The starting design was a 125-residue nanobody (VHH) modelled against a bacterial type III secretion system apparatus protein of the HrpB1 family. All structures and binding effects here were computed, and would need confirming by experiment.

Target sequence: MNLTTCSNRLVSALVELLTWAARKGHLDEADRLLAALHVMRPNFVELNAYDAWLLIRRNRMADAAQLLRQLEGRELQPPFGPYVTALLAVCMSSLGDTSWRIYANQVLTRDEDAESVGLMNLLMGKREKSDANETSDASAKADAAELLRQAMSFSYMRA

Starting nanobody: QVQLQESGGGTVQPGGSLKLSCSAAPESDFIISWMGWFRQAPGQEREFVAGIFGFFGLPYYADSVKGRFTISRDNAMNAVYLQMNSVKAEDTAVYYCAAKVFSLSKRSNRPYYYWGQGTQVTVSS

Computed backbone of the complex, before any changes:
Amino acid sequence: MNLTTCSNRLVSALVELLTWAARKGHLDEADRLLAALHVMRPNFVELNAYDAWLLIRRNRMADAAQLLRQLEGRELQPPFGPYVTALLAVCMSSLGDTSWRIYANQVLTRDEDAESVGLMNLLMGKREKSDANETSDASAKADAAELLRQAMSFSYMRA
Amino acid sequence: QVQLQESGGGTVQPGGSLKLSCSAAPESDFIISWMGWFRQAPGQEREFVAGIFGFFGLPYYADSVKGRFTISRDNAMNAVYLQMNSVKAEDTAVYYCAAKVFSLSKRSNRPYYYWGQGTQVTVSS
């Protein structure tokens, strides 16, 4: 039996469960689901964006950035293009790399995905506050994992 | 393909509340990347109301409904809800559920869009 022959119904259910687990902070469970998905669909390149997301949640920004750069050159289904660019901006900002502004502006200007735009607006607002204070760059830099948690938890809150 | 089914429409007094529901039944090779609500009043074009995305989970709203409407999602039920509070006469419209999806089996450079049949909301005294 080859796991790559598992039905698309099973694969779809596992992707939904992965997303739910990651949102709930069950990161070990999300990692295991994602590993299984990679075995089941080795050509599903968009799964690597989920790998980068989980790395960011674990505050492994350099590892996430390396993976996201590799994805930039790939043809990705919408809306994963802006997802990758937005996550890369978050990683670069966390690492102190000023190129994050180029990626953030690309997401904002293209305006192809409102979720990615929303994350970039949160990132821009956090950096503006930090730059205005000019007290400590390490303590003022955006915590990428917290930014993603904030963006994800908003879906449970009333407006 | 995806089938969307709205419910919860009806008549409500100004200042009142109403909750719309939409359930999705995607075929096995589609994953829902976005769900939301649009509305169309008589003689007007369909306009965006509220949406919620699956990857980051970030809801967003048209300016005309911010602070009055709340969108939420139940991933276990593949359902999205629109809680309408402090409704106004201008909220009278047919409300449409919509979804964007991507395919596991066929790659595309553009998103697939699907629409429900609509549910009427009427704000009247």

Residues are numbered sequentially along each chain, without an antibody numbering scheme. All three binding loops met the largely helical target. CDR1 lay along the target helix carrying Asn8, Ser12 and Val15. In CDR2, Phe55 and Phe56 reached among target residues Tyr50, Trp53, Tyr83 and Leu119, while the loop's backbone hydrogen-bonded to the target's Arg23 and Glu115. CDR3 covered the target's Phe44 and its loop around Gln77 and Pro78.

Each step made substitutions in the parent sequence, meaning the best nanobody found up to that point.

## Step 1: Ser33His

Computed ranking placed Ser33His above the starting sequence. In CDR1, serine had only rested against the target's Pro79. Histidine kept that contact and reached target Tyr83, both packing against it and hydrogen-bonding to it. A larger ring with polar nitrogens plausibly suited a neighbouring tyrosine, although binder Leu58 lost its contact with target Gly118. His33 was carried forward.

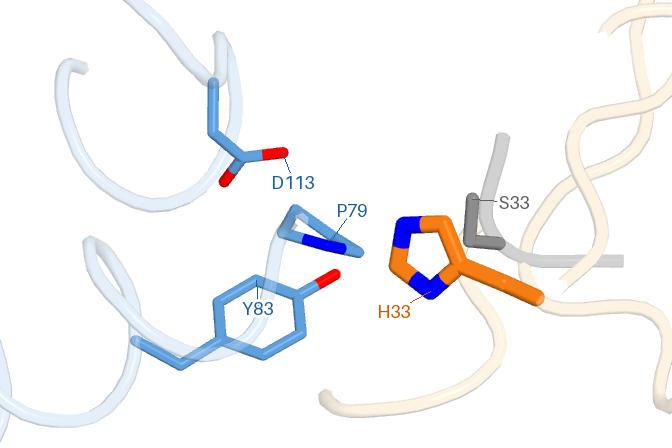
Ser33His beside target Pro79, Tyr83 and Asp113, with the old side chain gray, the new one orange and target residues blue. Here and below, any dashes link polar atoms that lie close in one sampled model; a bond that most other predictions lack is treated as absent in the text.

## Step 2: Phe55Ala

Carrying Phe55Ala, the modelled complex appeared far less stable than that of the parent sequence. This CDR2 phenylalanine had nestled among the target's Ala49, Tyr50, Trp53, Phe80, Tyr83 and Leu87. With alanine, no reliable binding arrangement emerged. A methyl group probably left too much of this aromatic pocket empty, and Phe55 stayed.

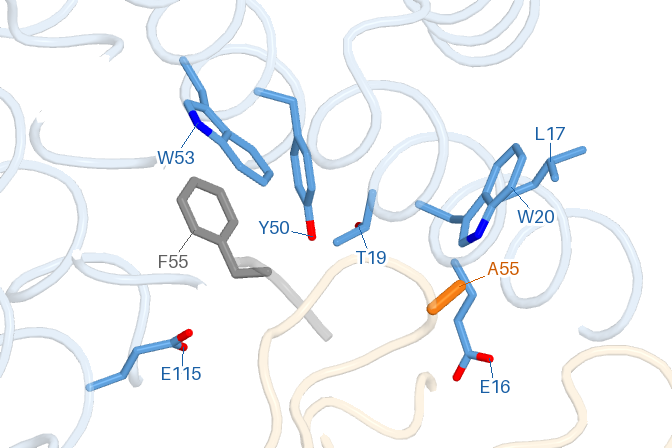
Phe55Ala laid onto the earlier pose, near target Trp20, Tyr50, Trp53 and Glu115.

## Step 3: Ile31Gly, Arg107Asn and Asn109Met

The variant with Ile31Gly, Arg107Asn and Asn109Met was predicted to underperform the parent sequence by a wide margin. Ile31 in CDR1 had lain against target Ser12 and Phe44. In CDR3, Arg107 had formed a salt bridge with target Glu46 and a hydrogen bond to the Glu75 backbone, while Asn109 only grazed target Pro78. The variant could not be placed with confidence. Losing either the hydrophobic side chain or the charge might explain this, and all three substitutions were dropped.

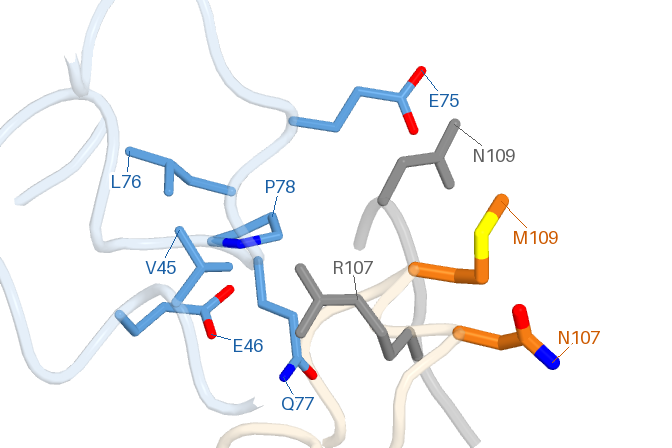
Arg107Asn and Asn109Met overlaid on the earlier pose, beside target Glu46, Glu75, Gln77 and Pro78.

## Step 4: Ile32Thr and Phe55Ser

Computationally, the binder carrying Ile32Thr and Phe55Ser bound very unfavorably compared with the parent sequence. Ile32 in CDR1 had only brushed the target's Glu16, whereas Phe55 had filled the aromatic pocket. The model found no convincing placement. Given step 2, the small, polar serine was the likelier cause, though Ile32Thr was not tested alone. Neither was kept.

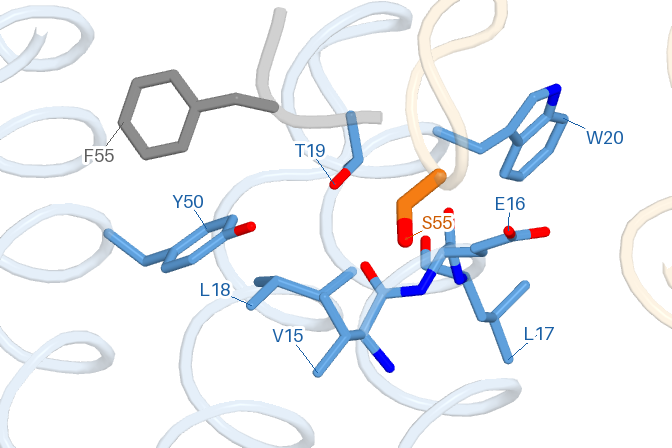
Phe55Ser superimposed on the earlier pose, with target Glu16, Thr19, Trp20 and Tyr50.

## Step 5: Leu58Phe and Arg107Pro

Predicted binding strength for the Leu58Phe and Arg107Pro variant was far lower than for the parent sequence. Leu58 in CDR2 had sat against target Glu115, Ala151 and Met152, where a rigid ring may have been too bulky. Proline at 107 removed the charge that paired with target Glu46 and would have restricted the CDR3 backbone. With no dependable pose, the two effects could not be separated, and both substitutions were discarded.

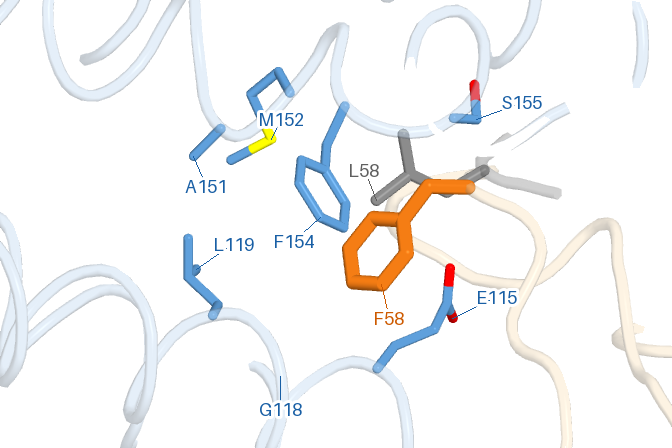
Leu58Phe among target Glu115, Ala151, Met152 and Phe154.

## Step 6: Leu58Ser, Leu104Ile and Ser108Leu

The calculations put Leu58Ser, Leu104Ile and Ser108Leu together above the parent sequence. Ser58 traded leucine's packing for a hydrogen bond to the target's Ala151 backbone and contact with Phe154. In CDR3, Ile104 kept target Val11 but exchanged Asn8 and Phe44 for Ser12 and Arg41. Leu108 settled against target Gln77, which serine had scarcely reached and binder Arg107 now left. The new hydrogen bond or the rearranged packing could each have helped, and all three were carried forward.

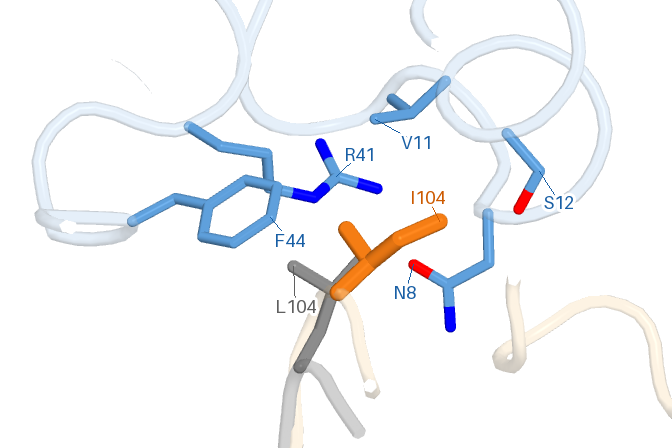
Leu104Ile beside target Asn8, Val11, Ser12, Arg41 and Phe44.

## Step 7: Phe53Leu and Tyr60Ile

With Phe53Leu and Tyr60Ile, the predicted complex appeared about as stable as that of the parent sequence. In CDR2, Phe53 had covered target Ala114 and Glu115, whereas leucine made only glancing contact with Glu115 and Arg23. Ile60 left target Ala114 for Met157 and Arg158. Gains and losses, including shifts in CDR3 packing, may have cancelled. The parent sequence was retained.

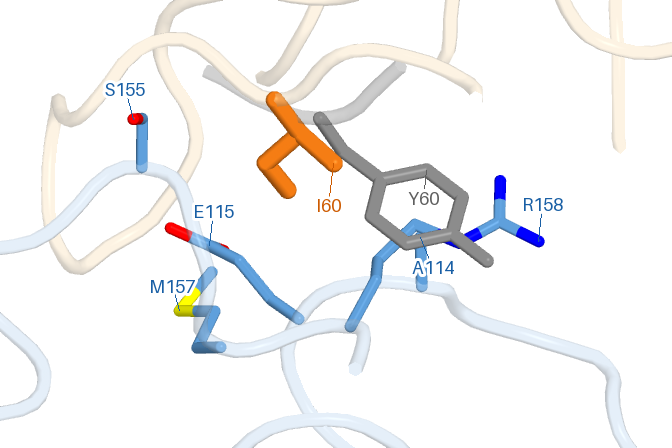
Tyr60Ile with target Ala114, Met157 and Arg158.

## Step 8: Asp29Thr and Phe53Ser

The Asp29Thr and Phe53Ser variant's computed binding fell short of the parent sequence's. Thr29 in CDR1 made closer contact with target Asn8 than aspartate had. Ser53 gained a hydrogen bond to target Glu115 but gave up Ala114, and binder Phe56 lost contact with target Trp53. The polar bond may not have repaid the lost hydrophobic cover. Neither substitution was adopted.

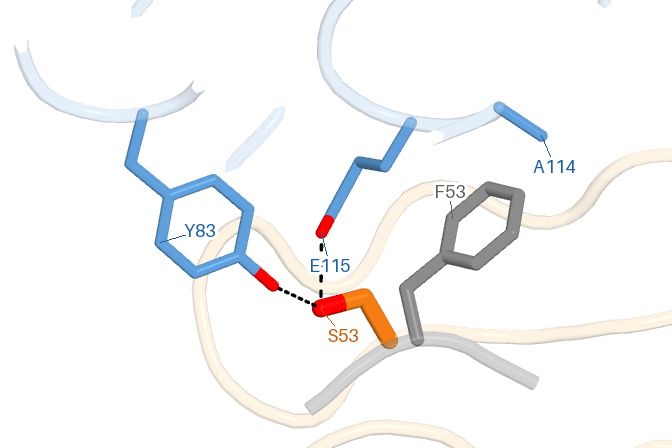
Phe53Ser near target Tyr83, Ala114 and Glu115.

## Step 9: Phe55Glu

Computationally, the binder carrying Phe55Glu bound far less favorably than the parent sequence. Phe55 had been held among target Tyr50, Phe80 and Tyr83, with its backbone hydrogen-bonded to Arg23. Glutamate yielded no trustworthy pose. Burying a carboxylate among aromatic rings is costly, which probably compounded the loss of the phenyl ring. Phe55 remained.

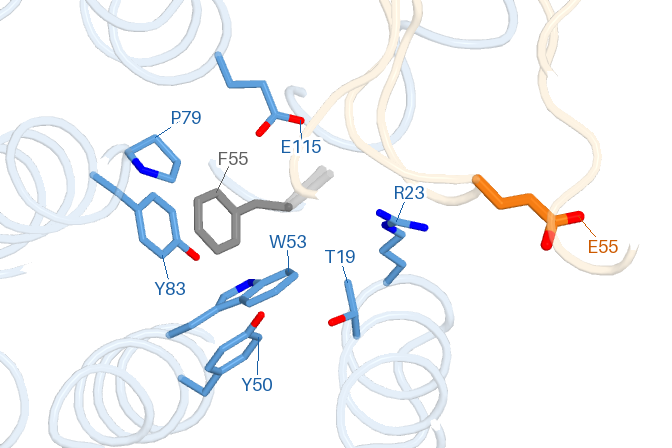
Phe55Glu placed on the earlier pose, among target Arg23, Tyr50, Trp53 and Tyr83.

## Step 10: Asp29Pro and Tyr60Trp

Modelled binding strength with Asp29Pro and Tyr60Trp seemed much lower than for the parent sequence. Asp29 had been at the fringe, near target Asn8, and Tyr60 had leaned on target Ala114. The variant had no well-defined placement, and these modest contacts did not explain why. Proline may have distorted CDR1, or tryptophan may have been too large. Both were rejected.

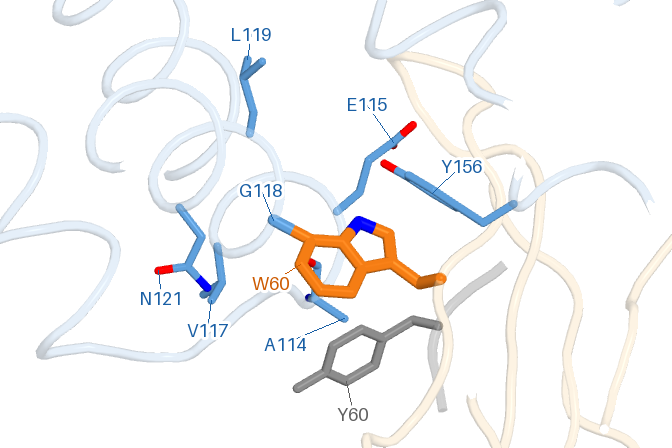
Tyr60Trp near target Ala114, Glu115, Val117 and Gly118.

## Step 11: Phe56Leu and Pro59Ile

The prediction for Phe56Leu and Pro59Ile ranked them above the parent sequence. In CDR2, Leu56 kept the target's Trp53, Glu115 and Met152, along with the backbone hydrogen bond to Glu115, while shedding other contacts such as Tyr83 and Leu148. Ile59 packed against target Ser155, which proline had hardly met. Binder Ser58 gained a hydrogen bond to target Glu115, and binder Tyr60 gained one to the target's Ala114 backbone. A smaller side chain and a freer backbone may have let the loop seat better. Both substitutions were carried forward.

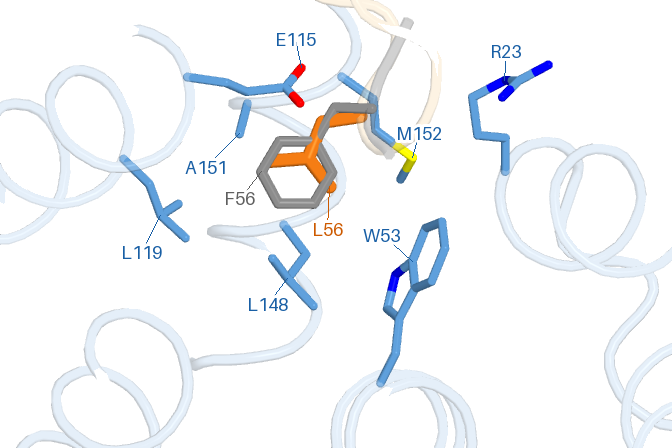
Phe56Leu among target Trp53, Glu115, Leu119, Leu148 and Met152.

## Step 12: Ser105Phe and Pro111Leu

Carrying Ser105Phe and Pro111Leu in CDR3, the computed complex appeared much less stable than that of the parent sequence. Phe105 spread across target Asn8, Val11 and Arg41, where serine had just skimmed Asn8, and Leu111 kept proline's contact with target Pro78. However, the nanobody shifted, and its Ser28 lost contact with target Asn8 and Arg9 and its hydrogen bond to Ser12. New local packing apparently came at CDR1's expense. The pair was dropped.

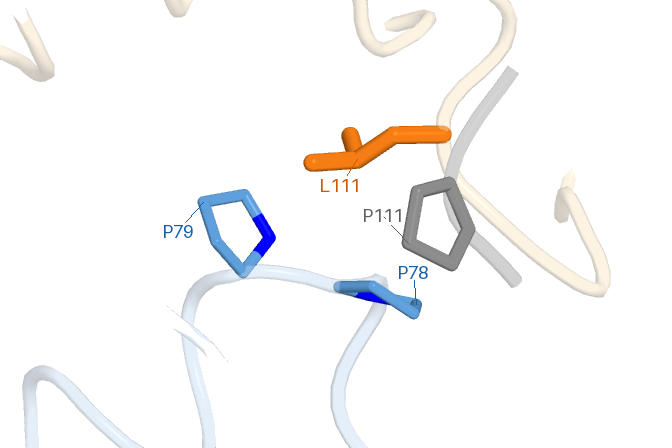
Pro111Leu beside target Pro78 and Pro79.

## Step 13: Gly54Ser and Asn109Lys

The Gly54Ser and Asn109Lys variant was predicted to outperform the parent sequence in binding. Ser54 in CDR2 kept glycine's backbone hydrogen bond to target Arg23, and Lys109, like asparagine, only grazed target Pro78. The contacts therefore did not explain the gain, although replacing glycine can stiffen a loop. Both were carried forward.

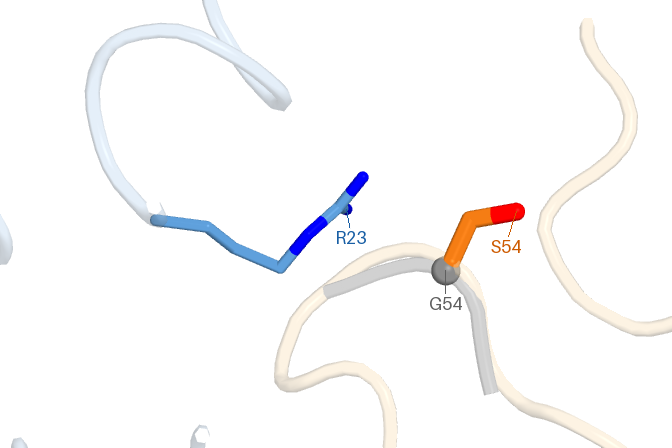
Gly54Ser next to target Arg23.

## Step 14: Arg110Lys

Computationally, the binder carrying Arg110Lys bound comparably to the parent sequence. Either side chain lay at the edge of the CDR3 contact, scarcely reaching target Pro78. Binder Arg107 regained its salt bridge with target Glu46, without a clear overall benefit. Exchanging one peripheral positive charge for another seemed to matter little, and Arg110 stayed.

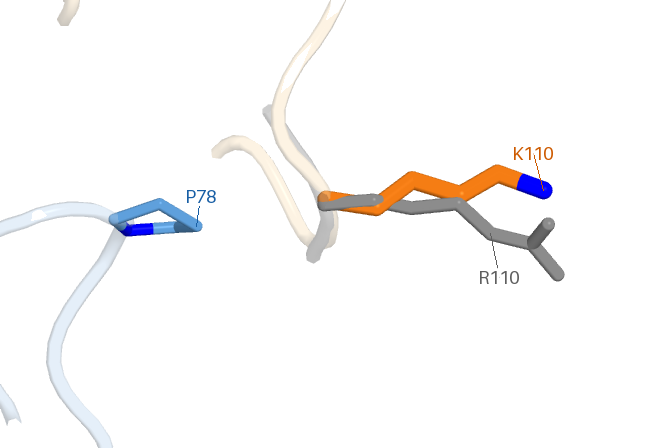
Arg110Lys near target Pro78.

## Step 15: His33Thr and Leu56Arg

Expected binding strength for the His33Thr and Leu56Arg variant was far below that of the parent sequence. His33 had rested on target Pro79, and Leu56 among target Trp53, Glu115, Leu119 and Met152. No credible pose was found. Arginine would have brought a charge into a mostly hydrophobic recess, but the loss of the histidine ring may also have contributed. Neither was kept.

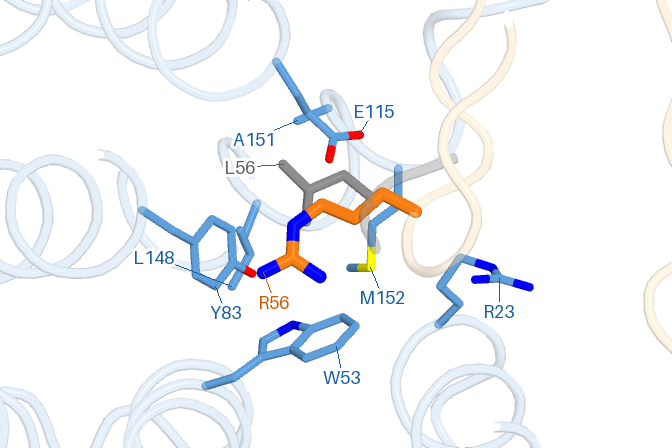
Leu56Arg laid onto the earlier pose, among target Arg23, Trp53, Glu115 and Met152.

## Step 16: Gly57His and Tyr60Asp

Computed ranking placed Gly57His and Tyr60Asp far below the parent sequence. His57 in CDR2 kept the backbone hydrogen bond to target Glu115 and pressed against Arg23, while binder Ser54 lost its hydrogen bond to that arginine. Asp60 gave up tyrosine's packing on target Ala114 and Arg158 and its hydrogen bond to the Ala114 backbone. Crowding at 57 and lost contact at 60 were both plausible causes. Both substitutions were discarded.

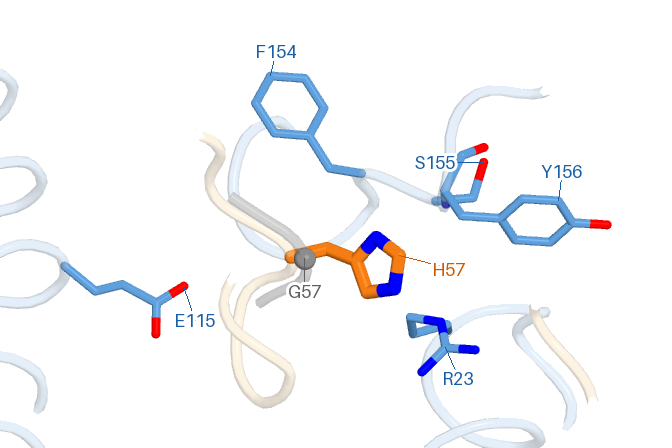
Gly57His with target Arg23, Glu115, Phe154 and Ser155.

## Step 17: Ile59Thr and Lys109Arg

With Ile59Thr and Lys109Arg, the modelled complex appeared roughly as stable as that of the parent sequence. Thr59 replaced isoleucine's packing on target Ser155 with a backbone hydrogen bond to the same residue, and Arg109 remained marginal at target Pro78. The exchange looked even, so the parent sequence was retained.

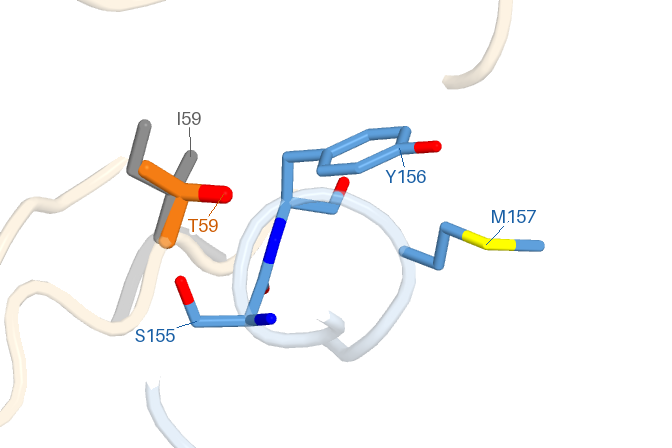
Ile59Thr beside target Ser155, Tyr156 and Met157.

## Step 18: Phe53Asn and Phe55Met

The Phe53Asn and Phe55Met variant's predicted binding underperformed that of the parent sequence. Asn53 kept target Glu115 but lost Ala114, as serine had in step 8. Met55 still occupied the pocket, touching target Tyr50, Tyr83 and also Phe80. A large hydrophobic side chain thus seemed sufficient to preserve a pose, though either substitution could have caused the decline. Neither was adopted.

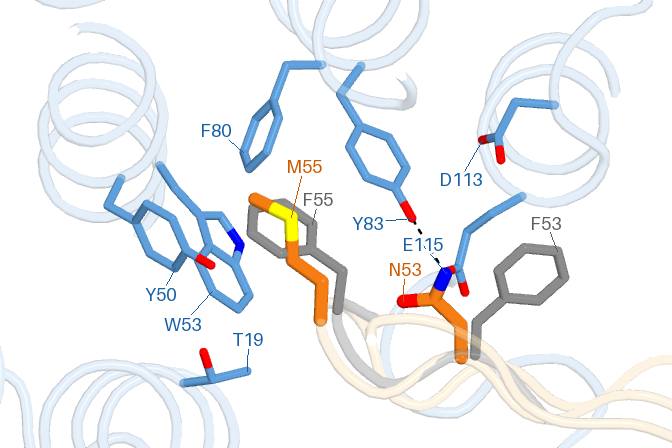
Phe55Met and Phe53Asn among target Tyr50, Trp53, Phe80, Tyr83 and Glu115.

## The resulting design and what the target wants

The best design was the one from step 13, carrying Ser33His, Gly54Ser, Phe56Leu, Leu58Ser, Pro59Ile, Leu104Ile, Ser108Leu and Asn109Lys. Its predicted binding was far better than the starting design's, and its interface was modelled with confidence.

Final nanobody: QVQLQESGGGTVQPGGSLKLSCSAAPESDFIIHWMGWFRQAPGQEREFVAGIFSFLGSIYYADSVKGRFTISRDNAMNAVYLQMNSVKAEDTAVYYCAAKVFSISKRLKRPYYYWGQGTQVTVSS

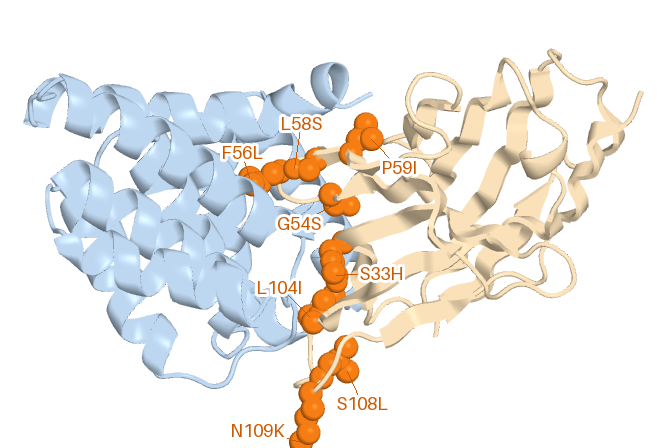
The whole final complex, with the target pale blue, the binder pale orange and side chains that differ from the start as orange spheres.

The predictions favored an interface centred on CDR2. Binder position 55 needed a large hydrophobic side chain against target Tyr50 and Tyr83, with phenylalanine the best tried. Leucine suited position 56, beside target Trp53 and Met152. Gly57 and Ser58 supplied hydrogen bonds to target Glu115, and Phe53 and Tyr60 covered target Ala114.

Around this core, the models favored histidine at binder position 33 beside target Pro79, although its hydrogen bond to Tyr83 did not persist. Binder Ser28, Ile31 and Ile104 held the target helix around Ser12, and binder Phe102 lay against target Phe44 and Phe80. Positions 59, 109 and 110 tolerated the similarly sized or like-charged replacements tried.

The clearest thing to avoid was a small or charged residue at 55. Less certainly, since they came with other substitutions, the predictions disfavored polar residues at 53, arginine at 56, bulky rings at 57 or 58, aspartate or tryptophan at 60, replacing Arg107, and CDR3 changes that pulled CDR1 off the target.